A binder at this site on the DUF4160 domain-containing protein from Pseudomonadota faces mixed chemistry. A loop rich in glycine and proline offers few side chains to grip, and it runs into a short strand beside a helical surface where hydrophobic residues sit among charges of both signs. All structures and binding outcomes described here are computed, and none comes from an assay.

Target sequence: MGTVLRIGGWRIMIYTNDHRPAHVHAVSPDGRAKILLNCPGGPIVAQEARGIDAPTLRHLMVAVDEHLQTLCQAWRTQHGDF

Starting antibody Fv: VH: QVQLQESGPGLVKPSETLSLTCTVSGFSVSDANLHWVRQAPGKGLEWLGVIYSDGKTNYNTPFTSRLTISVDTSKNQFSLKLSSVTAADTAVYYCARFRYADGGHWGQGTLVTVSS VL: EIVLTQSPDFQSVTPKEKVTITCRASQSVVANLHWYQQKPDQSPKLLIKHVSYLQSGIPSRFSGSGSGTDFTLTINSLEAEDAATYYCQQTQSYPLTFGQGTKLEIK

Co-folded model of the target and the binder:
């Protein structure tokens, strides 16, 4: 559990009690999103989003996609399988 | 620079196995999920399945008994085998990669005709 | 499985007119809805990703809108080169699915 990446004001987190399929939580003071990774090669999918407008969510998703390899490795380290 | 290229025989006899290869460049198969999509002449697009670089697959339900997708990391290639083909399997076959930021990248497609 | 239903199946349109094509999903795809253009003997060409984001190199006369289950592709001031078949695609969940297509031709 913990922050694996920061994107602006968003913490990208993998929780210790999460289960497959591989995903991350993006959290800020104003909002949150749950993003399915589809490791290793995507496509990533925003499954849930609260308190985030469409342009901001897209910017966040592009940045998450740019770090997909790192995030998939962090998931595998924590949970073993996608 | 992402490129995908399908190759394989254009003619297959009924009841035999259709076999295709997708050669990719501009990315490593170890970082990719590769999709196969087909299109019968004059018809729409039909997703066949996906393979992950670790060899796991997810096949569209109608094809689960006949479809095998595999990966060859040493050649940076993916392949498709479809067994027991009939005329209904005549189609243009595409390999494709889908990423959020870049969108979909498709090969040029290869026509496979199932005919006696 | 998420079924995508396009409307109309076919449309014959005068150049310079506005064209609207719809795609309805059997369940929410949130914003994971994409539009492709396909001309004869060519692979599908991505026009719009994630509902409304125009792919690089695509003319600004193309636009997309919608959310959840109801989506629209708009071609403002149709050009002769826009004669093609158009498909929507969802990437929300497997199996990935496509609409049945809308064939557009020029009068």
């Amino acid at each position: 559990m913990g922050t694996v990446l920061r994107i602006g004001g968003w913490r990208i987190m993998i929780y210790t009690n999460d289960h497959r399929p591989a995903h991350v939580h993006a959290v800020s003071p104003d909002g949150r999103a749950k993003i399915l990774l589809n490791c290793p090669g995507g496509p990533i999918v925003a499954q849930e989003a609260r308190g985030i407008d469409a342009p901001t969510l897209r910017h966040l998703m592009v940045a998450v996609d740019e770090h997909l390899q790192t995030l998939c490795q962090a998931w595998r380290t924590q949970h073993g399988d996608f | 620079q992402v490129q995908l290229q399908e190759s394989g025989p254009g003619l297959v006899k009924p009841s035999e196995t259709l076999s295709l290869t997708c050669t990719v460049s501009g990315f490593s198969v170890s970082d990719a999920n590769l999709h196969w999509v087909r299109q019968a002449p004059g018809k729409g697009l039909e997703w066949l399945g996906v393979i992950y670089s670790d060899g796991k697959t997810n096949y569209n339900t109608p094809f689960t008994s006949r479809l095998t997708i595999s990966v060859d990391t040493s050649k940076n290639q993916f392949s498709l085998k479809l067994s027991s083909v009939t005329a209904a399997d005549t189609a243009v076959y595409y390999c494709a990669r889908f990423r959020y930021a870049d969108g979909g990248h498709w090969g040029q497609g290869t026509l496979v005709t199932v005919s006696s | 499985e998420i079924v995508l239903t396009q409307s109309p199946d076919f449309q014959s349109v005068t150049p310079k007119e506005k064209v609207t094509i719809t795609c309805r999903a059997s369940q929410s795809v949130v914003a994971n809805l994409h539009w492709y253009q396909q001309k004869p003997d060519q692979s599908p060409k991505l026009l719009i990703k994630h509902v409304s984001y125009l792919q690089s190199g695509i003319p600004s006369r193309f636009s997309g809108s919608g959310s959840g289950t109801d989506f629209t592709l708009t071609i403002n001031s149709l050009e002769a080169e826009d004669a093609a078949t158009y498909y929507c695609q969802q990437t929300q969940s497997y199996p990935l699915t496509f609409g049945q297509g809308t064939k557009l031709e020029i009068k």

Numbering is sequential along each chain and follows no antibody scheme. Antibody residues are marked heavy-chain or light-chain, and all others belong to the target. Each variant is made from the current lead and compared with it, beginning with the starting design.

The first variant swaps Y to F at heavy-chain position 100, in CDR-H3, where the tyrosine lies against I44, M61, V62 and D65. This is predicted to destabilize the complex severely. The model cannot place the antibody reliably. The hydroxyl may matter, but it has no identified hydrogen bond to the target, so the contacts leave the loss unexplained.

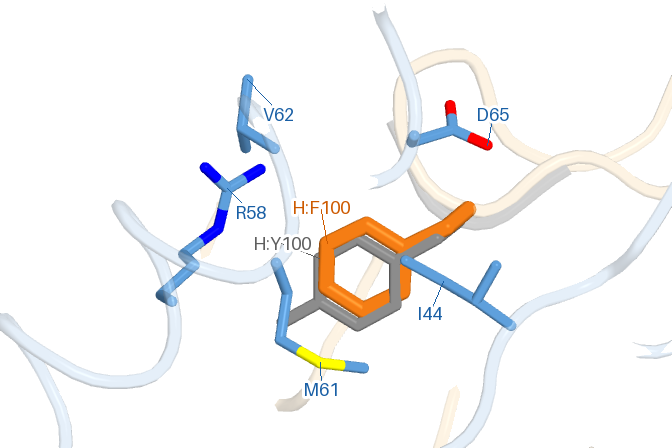
Y to F at heavy-chain position 100, with the old side chain gray, the new one orange, and target I44, R58, M61, V62 and D65 blue. Only one of the repeated predictions is pictured each time, with dashes for its possible hydrogen bonds; some don't hold up in repeat predictions, and the text doesn't count them.

In CDR-L3, Q to V at light-chain position 92 replaces a glutamine that grazes V45 and A46. The swap is computed to be unfavorable. Valine rests against V45, but heavy-chain A101 loses its packing with D65, and the local gain may not cover that cost.

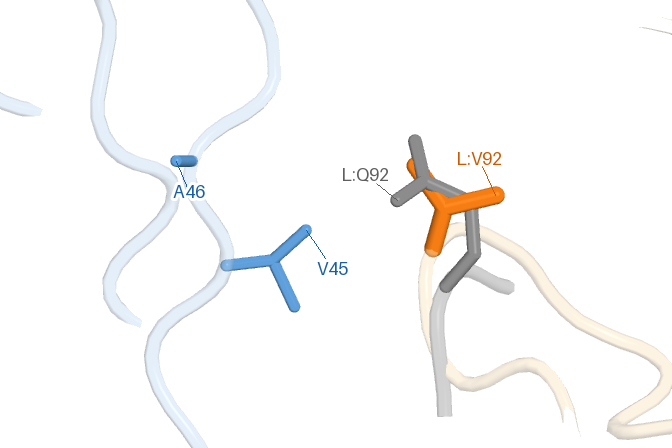
Q to V at light-chain position 92, beside target V45 and A46.

Q to Y at light-chain position 92 puts an aromatic ring at the same lightly engaged spot. It is predicted to impair binding. Tyrosine meets V45 and Q47 and hydrogen-bonds to the Q47 backbone, while light-chain N32 bonds to the A46 backbone. However, heavy-chain N33 loses its bond to G41, and heavy-chain A101 again loses packing. Both swaps suggest that added hydrophobic contact here disturbs the heavy chain's fit, and glutamine stays.

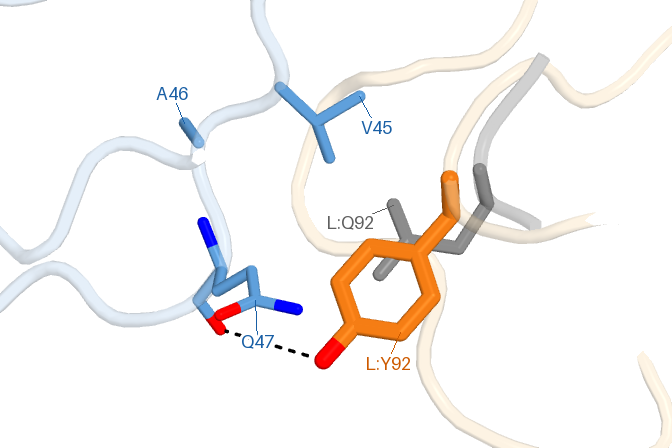
Q to Y at light-chain position 92, beside target V45, A46 and Q47.

R to K at heavy-chain position 99 changes a CDR-H3 arginine that forms a salt bridge with D65 and hydrogen-bonds to its backbone. The variant is far less likely to bind, by the model, and has no dependable bound structure. Charge alone seems insufficient, probably because lysine cannot reproduce the guanidinium group's spread of hydrogen-bond donors.

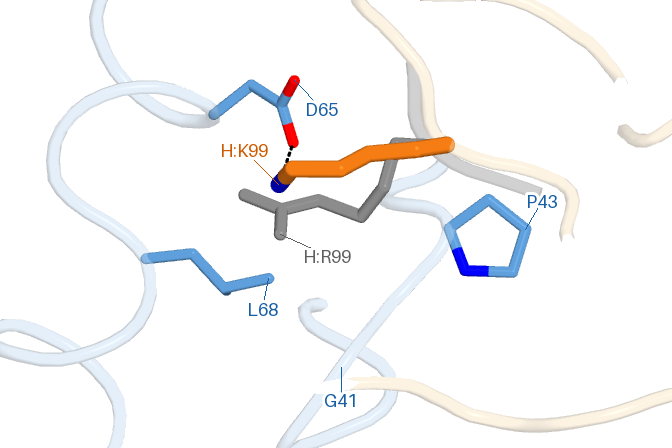
R to K at heavy-chain position 99, with target G41, P43, D65 and L68.

In CDR-H2, S to D at heavy-chain position 53 alters a residue in slight contact with P40. The swap is predicted to be strongly deleterious. No clear binding mode emerges. A carboxylate may be costly to desolvate here, or may add repulsion where heavy-chain D54 already lies near target D81.

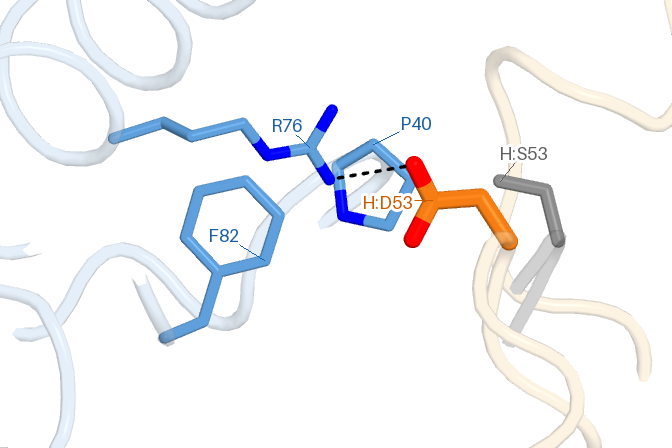
S to D at heavy-chain position 53, with target P40, R76 and F82.

Y to P at light-chain position 53 removes a CDR-L2 ring that leans on R58. This is computed to be highly unfavorable, and the antibody's placement becomes uncertain. Besides giving up the ring, proline may distort the loop backbone.

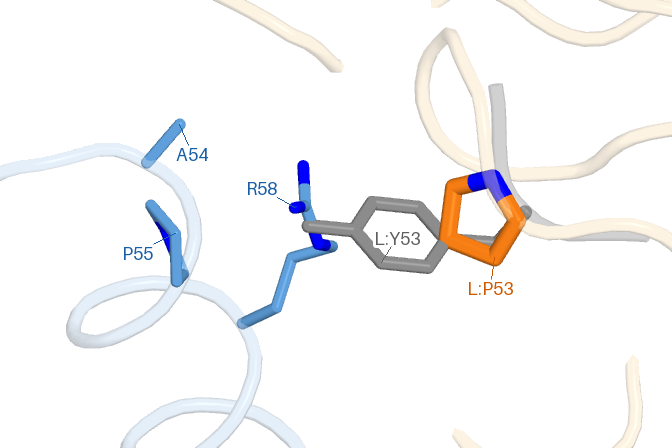
Y to P at light-chain position 53, with target A54, P55 and R58.

Y to K at light-chain position 53 offers R58 a flexible cation in place of that ring. The swap is predicted to destabilize the complex. Lysine finds no lasting partner, and the bond from heavy-chain N33 to G41 disappears. Both replacements suggest that the arginine is better matched by an aromatic face, and the starting design remains the current lead.

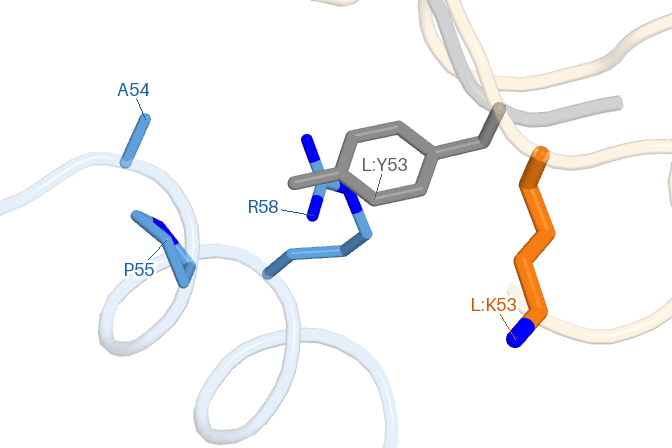
Y to K at light-chain position 53, with target A54, P55 and R58.

In CDR-L1, N to S at light-chain position 32 shortens a side chain that brushes V45. This is predicted to improve binding, and the variant becomes the current lead. Serine touches V45 just as lightly, but light-chain Q92 gains a hydrogen bond to the A46 backbone, while heavy-chain A101 loses its packing with D65. The smaller residue may give the glutamine room to reach the strand.

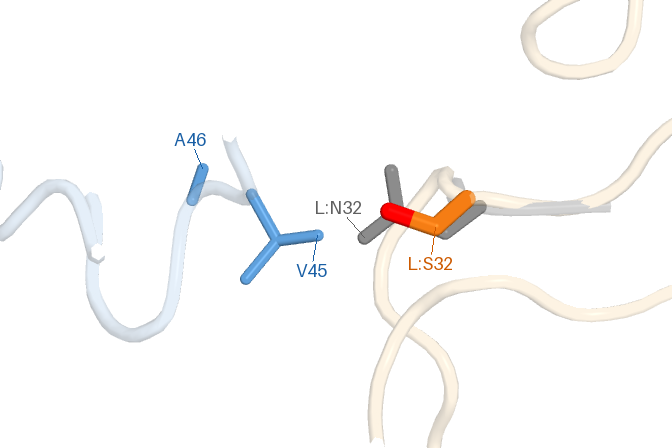
N to S at light-chain position 32, near target V45 and A46.

K to Y at light-chain position 49 replaces a framework lysine close to the similarly charged R58. The swap is predicted to impair binding greatly and is dropped. The model settles on no convincing complex. Relieving repulsion would ordinarily help, so the contacts do not explain this result, though the ring may be too bulky.

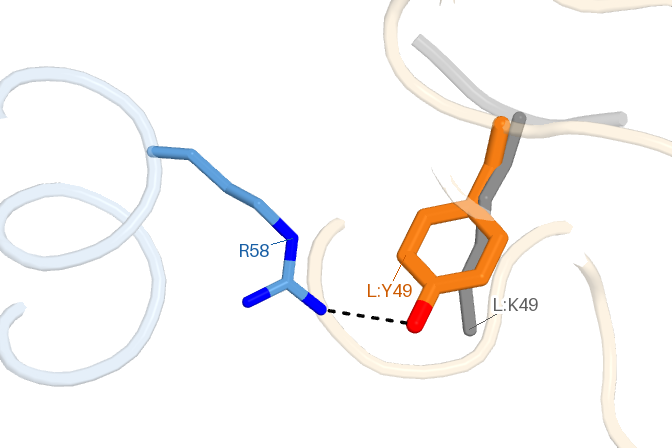
K to Y at light-chain position 49, near target R58.

F to V at heavy-chain position 98 trims a CDR-H3 residue that sits against P43. The variant is much less likely to bind, by the model, and is set aside. Its bound geometry is unresolved. Aromatic rings pair well with proline, and valine is probably too short to cover this one.

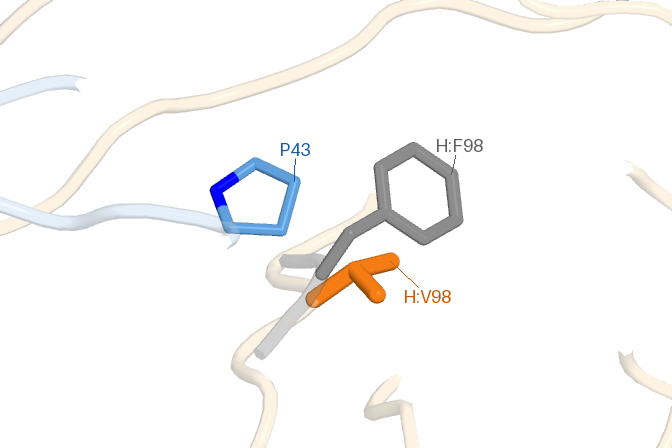
F to V at heavy-chain position 98, beside target P43.

Also in CDR-H3, D to L at heavy-chain position 102 replaces an aspartate with no persistent target contact. The swap is predicted to be beneficial and joins light-chain S32 in the current lead. Leucine just reaches D65, and heavy-chain A101 packs against that residue again. Heavy-chain Y52 loses its packing with P40, and heavy-chain K56 its salt bridge with D81. The benefit plausibly comes from removing a negative charge near D65.

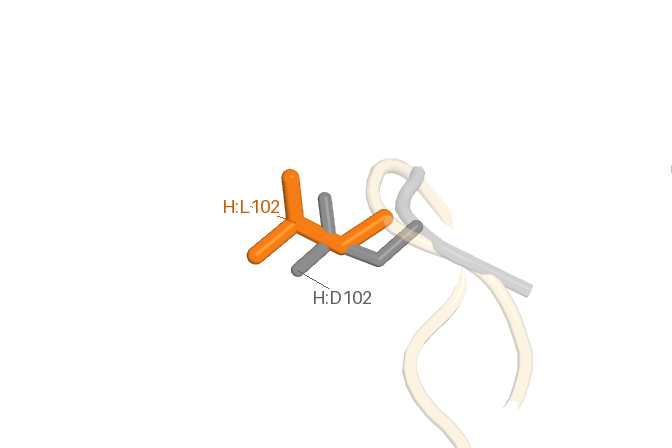
D to L at heavy-chain position 102, with no target residue near enough to show.

Y to A at heavy-chain position 100 removes the ring that now spans I44, R58, M61, V62 and D65. This is computed to be unfavorable, so tyrosine stays. Alanine only skims D65, and the antibody shifts. Heavy-chain S53, R99 and A101 pick up packing with P40, L68 and E66, respectively, and light-chain K49 moves away from R58. Meanwhile, heavy-chain N33 loses its G41 bond and heavy-chain F98 comes off P43. The full tyrosine seems to help seat the antibody. The contacts do not explain why phenylalanine costs more, and the two swaps are made in different leads.

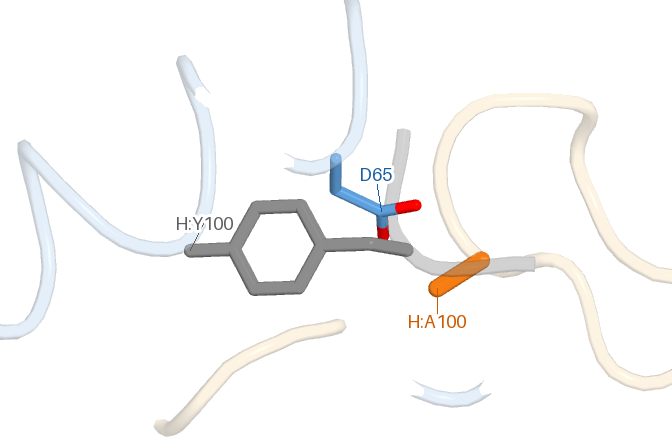
Y to A at heavy-chain position 100, near target D65, with the old binder overlaid on the new pose.

In CDR-H1, N to L at heavy-chain position 33 changes a residue that lies against G41 and hydrogen-bonds to the backbone of N38, G41 and G42. The swap is predicted to destabilize the complex sharply and is not kept. No trustworthy arrangement is found. Leucine is similar in size but has no amide, so it likely leaves the loop's polar backbone unsatisfied.

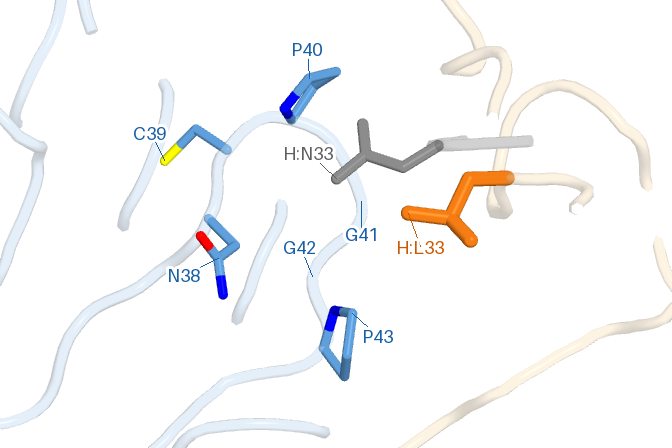
N to L at heavy-chain position 33, with the target loop from N38 to P43.

L to F at light-chain position 96 enlarges a CDR-L3 residue that makes no consistent contact with the target. This is predicted to stabilize the complex and is carried into the current lead. The ring reaches P43, although heavy-chain A101 gives up its packing with D65. Phenylalanine probably helps heavy-chain F98 bury the proline.

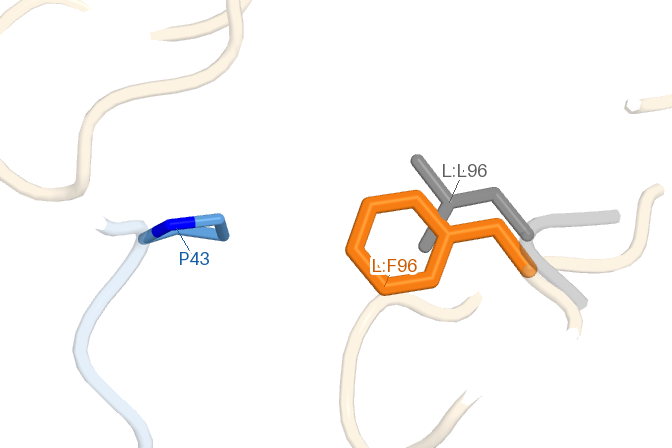
L to F at light-chain position 96, beside target P43.

V to A at light-chain position 30 shrinks a CDR-L1 residue at the fringe of A46 and Q47. The swap is predicted to be neutral, leaving the current lead unchanged. Alanine holds no regular contact, which suggests that the valine contributes little.

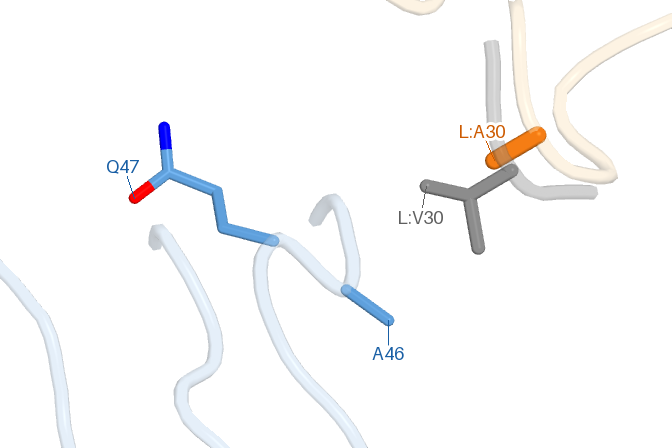
V to A at light-chain position 30, near target A46 and Q47.

S to T at heavy-chain position 30 adds a methyl group to a CDR-H1 residue that grazes P40. The variant is about as likely to bind, by the model, and serine is retained. Threonine keeps the same faint contact, and heavy-chain A101 regains packing with D65, apparently to little effect.

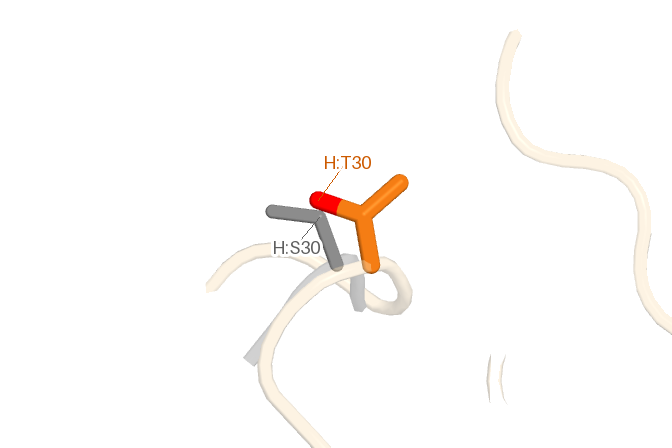
S to T at heavy-chain position 30, with no target residue within drawing range.

The best design overall combines N to S at light-chain position 32, D to L at heavy-chain position 102 and L to F at light-chain position 96. By the model, it is far more likely to bind than the starting design, and its interface is predicted with confidence.

Final sequence: VH: QVQLQESGPGLVKPSETLSLTCTVSGFSVSDANLHWVRQAPGKGLEWLGVIYSDGKTNYNTPFTSRLTISVDTSKNQFSLKLSSVTAADTAVYYCARFRYALGGHWGQGTLVTVSS VL: EIVLTQSPDFQSVTPKEKVTITCRASQSVVASLHWYQQKPDQSPKLLIKHVSYLQSGIPSRFSGSGSGTDFTLTINSLEAEDAATYYCQQTQSYPFTFGQGTKLEIK

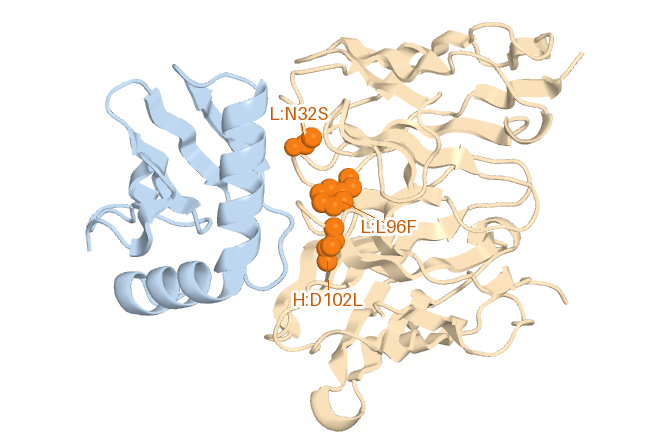
The whole final complex, with the target pale blue, the antibody pale orange and side chains that differ from the start as orange spheres.

The predictions favor a binder that matches each part of this site with its own chemistry. The loop calls for an amide at heavy-chain position 33 to bond with its backbone, and aromatic rings at heavy-chain position 98 and light-chain position 96 to cover P43. The helical surface is best served by arginine at heavy-chain position 99 for D65, tyrosine at heavy-chain position 100 across the hydrophobic patch, and tyrosine at light-chain position 53 against R58. Nearby, leucine is preferred to aspartate at heavy-chain position 102. Along the strand, the favored pairing is a small serine at light-chain position 32 with glutamine at light-chain position 92.

The predictions argue against even conservative swaps at heavy-chain positions 99 and 100, and against aspartate at heavy-chain position 53 or tyrosine at light-chain position 49. They also disfavor valine or tyrosine at light-chain position 92, where closer local contact comes with losses elsewhere in the interface.